The target is a bacterial toxin of the BrnT family. Its binding site combines strands, which carry both hydrophobic and acidic side chains, with nearby helices and loops.

Target sequence: MELIEFEWDDHKASMNRQKHGISFAEAVTIWKDDSALEIADPDHSDDEDRWIRLGMTDQFKTLVVVFVEKSPGIRVRVISARKATSKENEQYFARRL

The binder is a nanobody with the usual binding loops, CDR1, CDR2 and CDR3.

Starting sequence: QVQLVESGGGLVQPGGSLRLSCAASGFTLRGYLFYWVRQAPGKGPEWLSHMVPRTGSAKYTDSVKGRFTISRDNAKNTLYLQMNSLKPDDTAVYYCVADRLTEDGLYYWGQGTQVTVSS

Residues are numbered sequentially along each chain, not by an antibody scheme. All structures and binding changes here are computational predictions, not observations. Each variant is compared with the baseline, the best design so far, and edits are carried forward only when they improve on it.

## Arg54Lys and Thr102Tyr

In the Arg54Lys and Thr102Tyr variant, the predicted interaction with the target is greatly weakened. No reliable binding arrangement emerges. In the baseline, CDR2's Arg54 forms salt bridges with target Glu38 and Glu69 and rests against target Trp51 and Phe67. Lysine keeps the charge but lacks arginine's flat, hydrogen-bonding tip. That may matter, as may the extra bulk at binder position 102, where threonine only grazes the target.

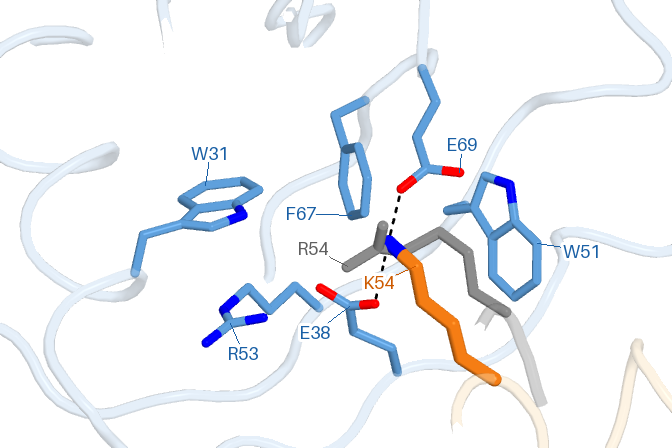
Arg54Lys near target Glu38, Trp51, Phe67 and Glu69, with the old side chain gray, the new one orange and target residues blue. Throughout, dashed lines are the polar contacts of just the one model drawn; the text follows the consensus of the predictions, so the two can differ.

## Arg54Asn and Leu101Phe

The Arg54Asn and Leu101Phe variant is thought to leave the binder far less able to bind. Its placement is uncertain. CDR3's Leu101 normally lies along target Leu37, Glu38 and Ile39, and phenylalanine stays hydrophobic. Short, neutral asparagine cannot replace the salt bridges, making it the likelier cause.

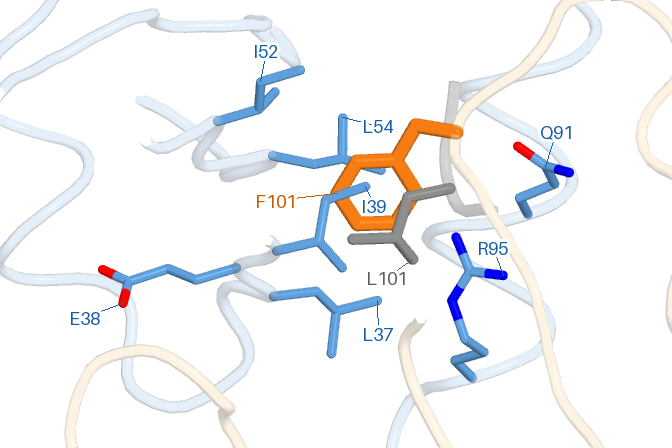
Leu101Phe near target Leu37, Glu38, Ile39 and Ile52.

## Arg30Asp and Leu33Phe

As a result of Arg30Asp and Leu33Phe, both in CDR1, much predicted affinity is lost. The model finds no convincing complex. Arg30 pairs with target Asp49, which aspartate could repel, while phenylalanine may crowd the spot where Leu33 meets target Leu37.

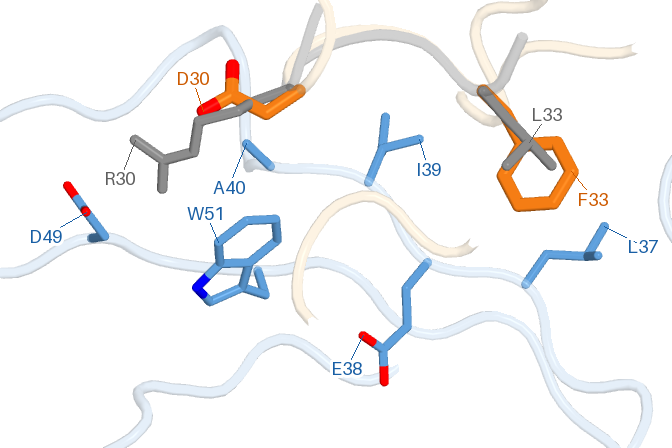
Arg30Asp and Leu33Phe near target Leu37, Ala40, Asp49 and Trp51.

## His50Trp and Arg54Ile

Placing His50Trp and Arg54Ile in CDR2 strongly disfavors modelled binding. Again the binder has no dependable position. Isoleucine offers nothing to the target's glutamates, and tryptophan may be too large where His50 touches target Leu97.

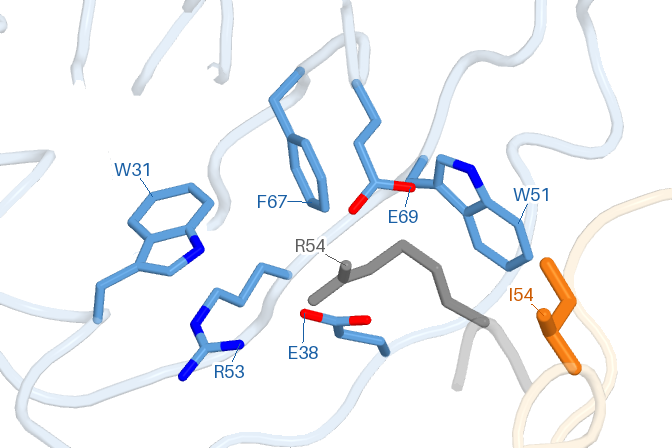
Arg54Ile overlaid near target Glu38, Trp51, Phe67 and Glu69.

## Arg30Ile and Glu103Gln

Computationally, the binder carrying Arg30Ile and Glu103Gln binds comparably to the baseline, which stays in place. Ile30 gives up the salt bridge to target Asp49 but keeps the backbone hydrogen bond to Ala40 and the packing against Ala40 and Trp51. Gln103 removes a like-charge pairing with target Glu88, but also loses a hydrogen bond and most of its contact. The salt bridge looks dispensable, though gains and losses may be cancelling.

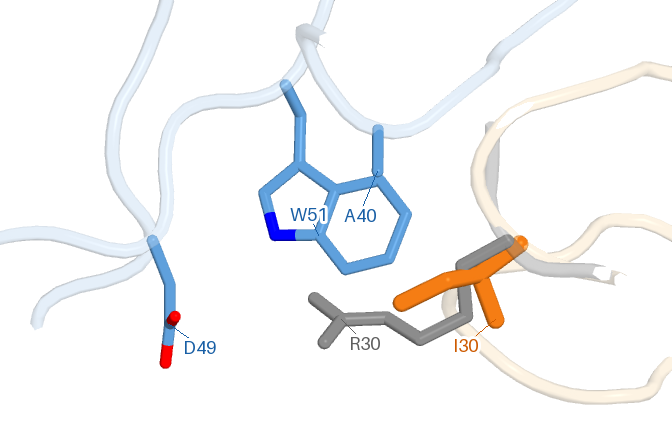
Arg30Ile near target Ala40, Asp49 and Trp51.

## Arg30Ala and Leu33His

With Arg30Ala and Leu33His, the computed interaction is much weaker. No trustworthy structure results. Alanine probably covers little of target Trp51, and histidine puts a polar ring against hydrophobic target Leu37. Either could be responsible.

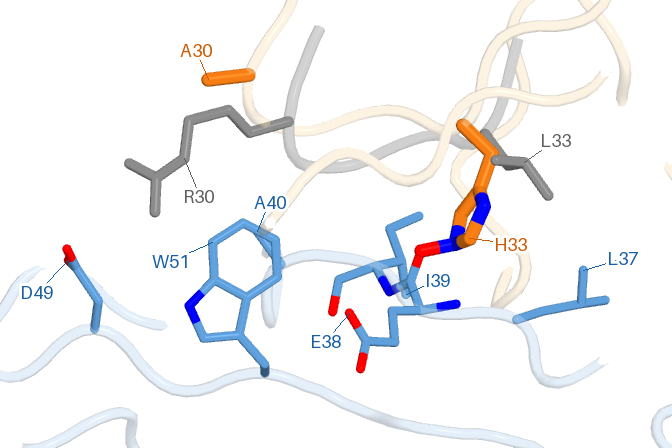
Arg30Ala and Leu33His near target Leu37, Ala40, Asp49 and Trp51.

## Leu33His and Lys59Ile

The Leu33His and Lys59Ile variant is expected to be far less able to bind. Its docking is unresolved. Besides disturbing the contact with target Leu37, it removes CDR2's Lys59, which hydrogen-bonds to the backbone of target Asp34 and leans on Leu97. Isoleucine's side chain cannot donate that bond.

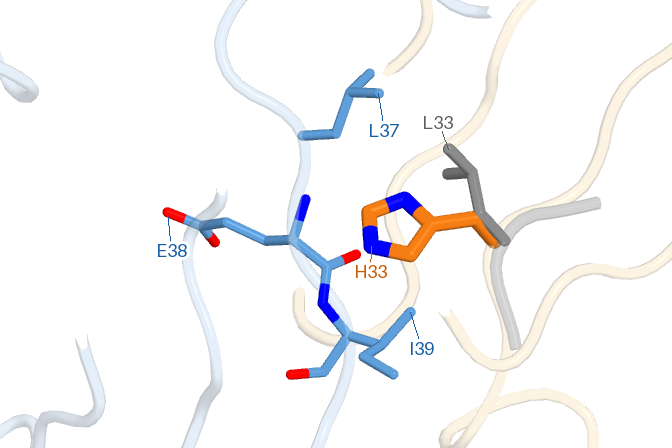
Leu33His overlaid near target Leu37, Glu38 and Ile39.

## Leu101Trp and Tyr107Phe

Through Leu101Trp and Tyr107Phe, predicted affinity is lost. Trp101 newly reaches target Ile52, Leu54 and Arg95 but leaves Glu38, while Phe107 sits against Arg95 as tyrosine did. Elsewhere, binder Asp104 gains a salt bridge to target Lys87, and binder Arg30 stops packing against Ala40. Tryptophan may shift the fit, but the contacts do not clearly explain the decline.

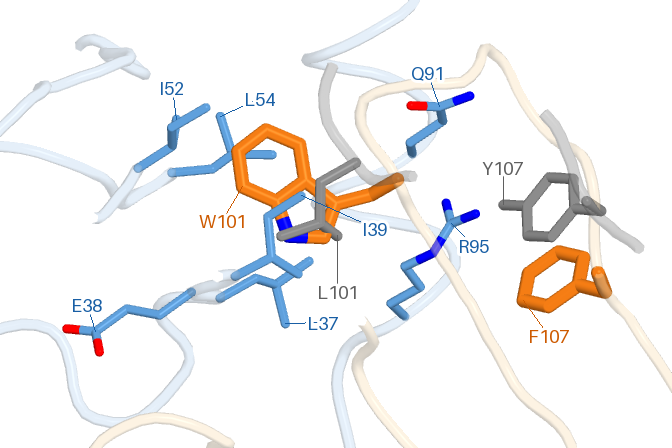
Leu101Trp and Tyr107Phe near target Leu37, Ile39, Ile52, Leu54 and Arg95.

## Arg54Leu and Asp99Tyr

Combining Arg54Leu with Asp99Tyr heavily disfavors predicted binding. The model cannot place this binder with confidence. Both edits remove charge pairing: Arg54 with target Glu38 and Glu69, and CDR3's Asp99 with target Arg95. This variant cannot separate their effects.

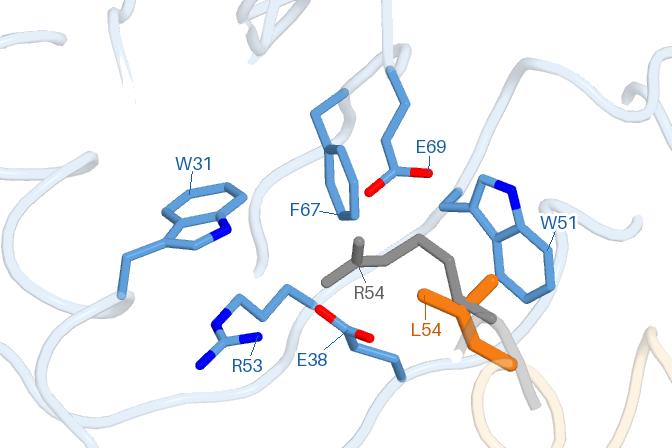
Arg54Leu near target Glu38, Trp51, Phe67 and Glu69.

## Leu33Phe and Arg54Ile

In the model, the binder carrying Leu33Phe and Arg54Ile binds very unfavorably compared with the baseline. No clear complex forms. Both edits have already appeared in poor variants, and the same suspects apply: crowding at target Leu37 and unpartnered target glutamates.

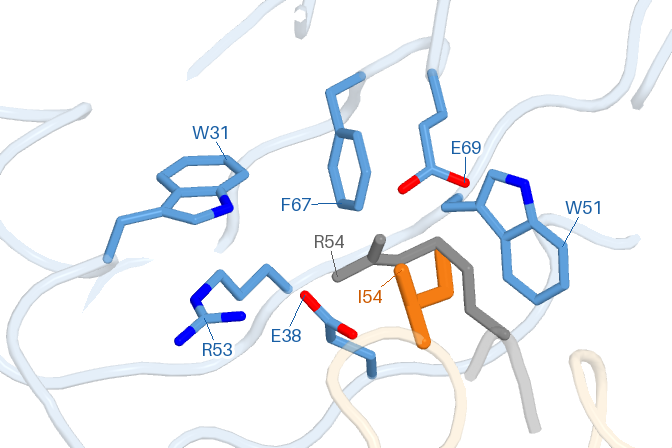
Arg54Ile near target Glu38, Trp51, Arg53, Phe67 and Glu69.

## Tyr32Phe and Gly105Glu

In the Tyr32Phe and Gly105Glu variant, the predicted interaction is strengthened, and both edits enter the baseline. The contacts do not explain why. Phe32 only brushes target Ile39, as tyrosine did, and Glu105 makes no lasting contact where glycine's backbone hydrogen-bonded to target Gln91. Replacing a flexible glycine might steady CDR3, but that is conjecture.

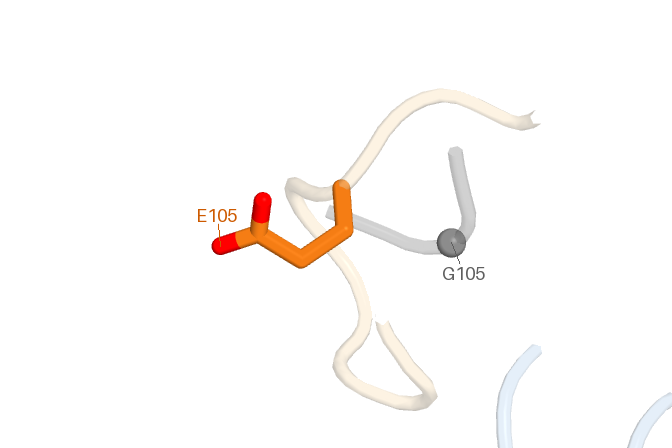
Gly105Glu in superimposed binders, with no target residue close enough to draw.

## Arg54Gln and Thr102Gly

The Arg54Gln and Thr102Gly variant is predicted to leave the binder much less able to bind. Its position is poorly defined. Glutamine can hydrogen-bond but has no charge for target Glu38 and Glu69. Glycine also removes the side chain of Thr102, which in this baseline rests on target Ile52.

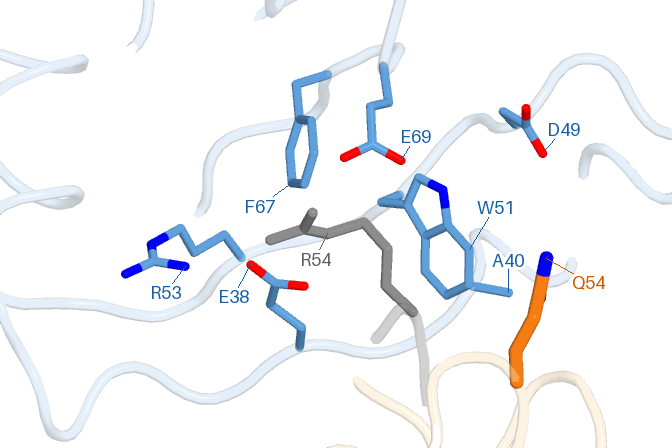
Arg54Gln overlaid near target Glu38, Trp51, Phe67 and Glu69.

## Leu33Ser and Lys59Tyr

As a result of Leu33Ser and Lys59Tyr, computed affinity falls sharply. No credible binding mode appears. Small, polar serine is probably a poor partner for target Leu37, and a rigid tyrosine may not reach the backbone of target Asp34 as lysine does.

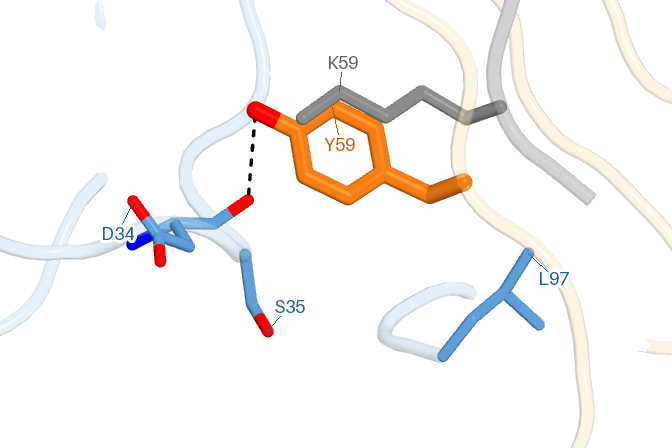
Lys59Tyr near target Asp34, Ser35 and Leu97.

## Gly31Thr and Asp99Tyr

Introducing Gly31Thr and Asp99Tyr favors predicted binding, and both are carried forward. In the outgoing baseline, Gly31 and Asp99 make only glancing contact, with Asp99 no longer salt-bridged. Now Thr31 nestles against target Ala40 and Pro42, and Tyr99 lies against Gln91 and Arg95. Binder Leu33 also gains target Ile39, and Leu101 gains target Leu54.

Filling underused space plausibly helps, though neither edit can claim the credit alone. Asp99Tyr's earlier poor showing now points more toward its partner, Arg54Leu.

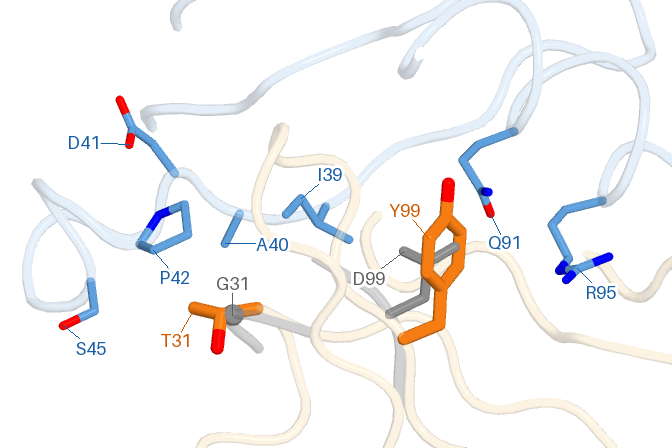
Gly31Thr and Asp99Tyr near target Ala40, Pro42, Gln91 and Arg95.

## Leu33Ala and Tyr107Asn

Computationally, the binder carrying Leu33Ala and Tyr107Asn binds far worse than the baseline. Ala33 loses target Leu37 and scarcely reaches Ile39. Tyr107 had both packed against and hydrogen-bonded to target Gln91 and Arg95, whereas asparagine just skims Gln91. Binder Tyr35, His50 and Tyr99 lose contacts too, suggesting that the smaller side chains loosen the wider interface.

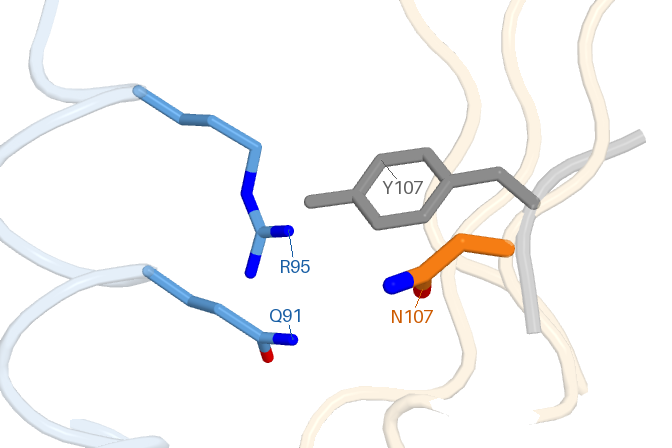
Tyr107Asn near target Gln91 and Arg95.

## Arg30His and Pro53Lys

With Arg30His and Pro53Lys, the modelled interaction is weakened. His30 still touches target Ala40, but Arg30's hydrogen bonds to the Ala40 and Ser45 backbone are gone, as is its contact with Trp51. Binder Pro53 sat against target Glu38 and Trp51, while lysine finds no stable partner. A new salt bridge from binder Lys59 to target Asp34 apparently does not compensate.

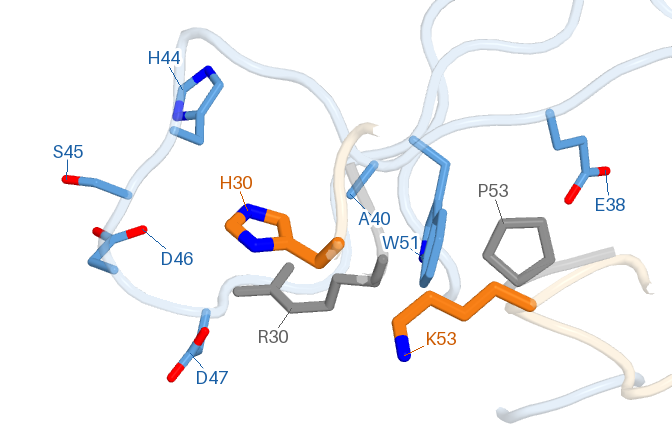
Arg30His and Pro53Lys near target Glu38, Ala40, Ser45 and Trp51.

## Arg30Tyr and Leu101Phe

The Arg30Tyr and Leu101Phe variant is predicted to be better able to bind, and becomes the baseline. Tyr30 keeps the backbone hydrogen bond to target Ala40 and packs against Trp51, while losing the bond to Ser45. Phe101 retains all of leucine's partners and adds target Ile52. Binder Tyr99 gains a hydrogen bond to target Gln91, although Pro53 loses its contacts.

Phenylalanine may fill this hydrophobic patch while keeping the Glu38 contact that tryptophan lost, but the edits share the result.

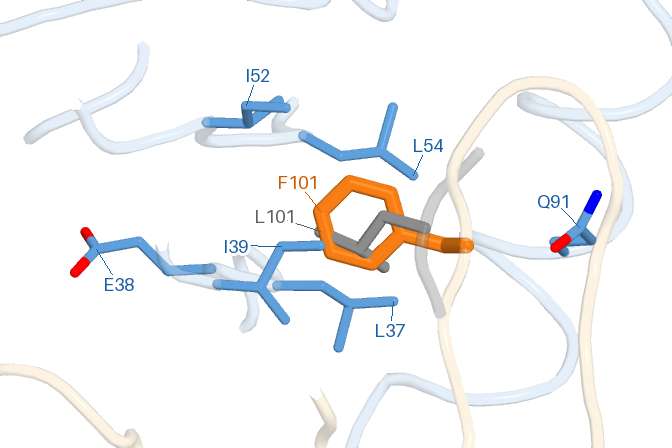
Leu101Phe near target Leu37, Glu38, Ile39, Ile52 and Leu54.

## The resulting design

This last variant is the best overall, carrying Arg30Tyr, Gly31Thr, Tyr32Phe, Asp99Tyr, Leu101Phe and Gly105Glu. It is predicted to bind far better than the start, with a confidently modelled interface in which Glu105 now touches target Lys87 and hydrogen-bonds to Gln91.

Final sequence: QVQLVESGGGLVQPGGSLRLSCAASGFTLYTFLFYWVRQAPGKGPEWLSHMVPRTGSAKYTDSVKGRFTISRDNAKNTLYLQMNSLKPDDTAVYYCVAYRFTEDELYYWGQGTQVTVSS

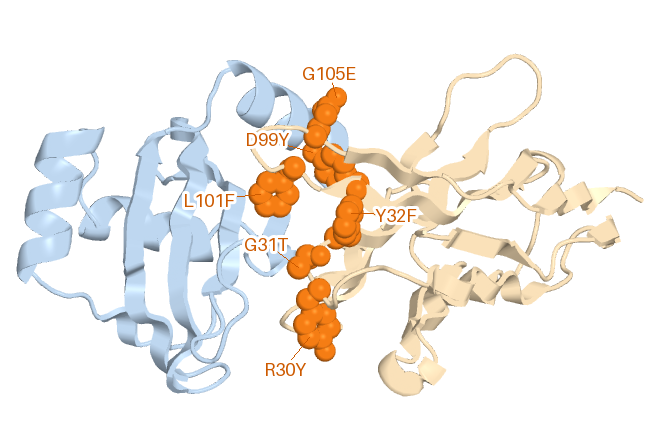
The whole final complex, with the target pale blue, the binder pale orange and side chains that differ from the start as orange spheres.

## What this target wants

Because edits came in pairs, these preferences are inferences. On the target's strands, the predictions favor arginine at binder position 54, bridging Glu38 and Glu69 beside Trp51 and Phe67. They also favor leucine at 33 against Leu37 and Ile39, and phenylalanine at 101 extending to Ile52 and Leu54. Binder position 30 seems to need its backbone bond to Ala40 and a side chain that covers Trp51, more than any charge. Threonine at 31 fits against Ala40 and Pro42.

Around target Gln91 and Arg95, the predictions favor tyrosines at binder positions 99 and 107, which combine packing with hydrogen bonding. Binder Tyr35, His50 and Lys59 complete the interface near target Arg95, Leu97 and Asp34.

Above all, the predictions argue against replacing binder Arg54, even with lysine, or Leu33, since every variant that did so fared far worse. Replacing Lys59, shrinking Tyr107 and putting tryptophan at 101 also look unpromising, on thinner evidence.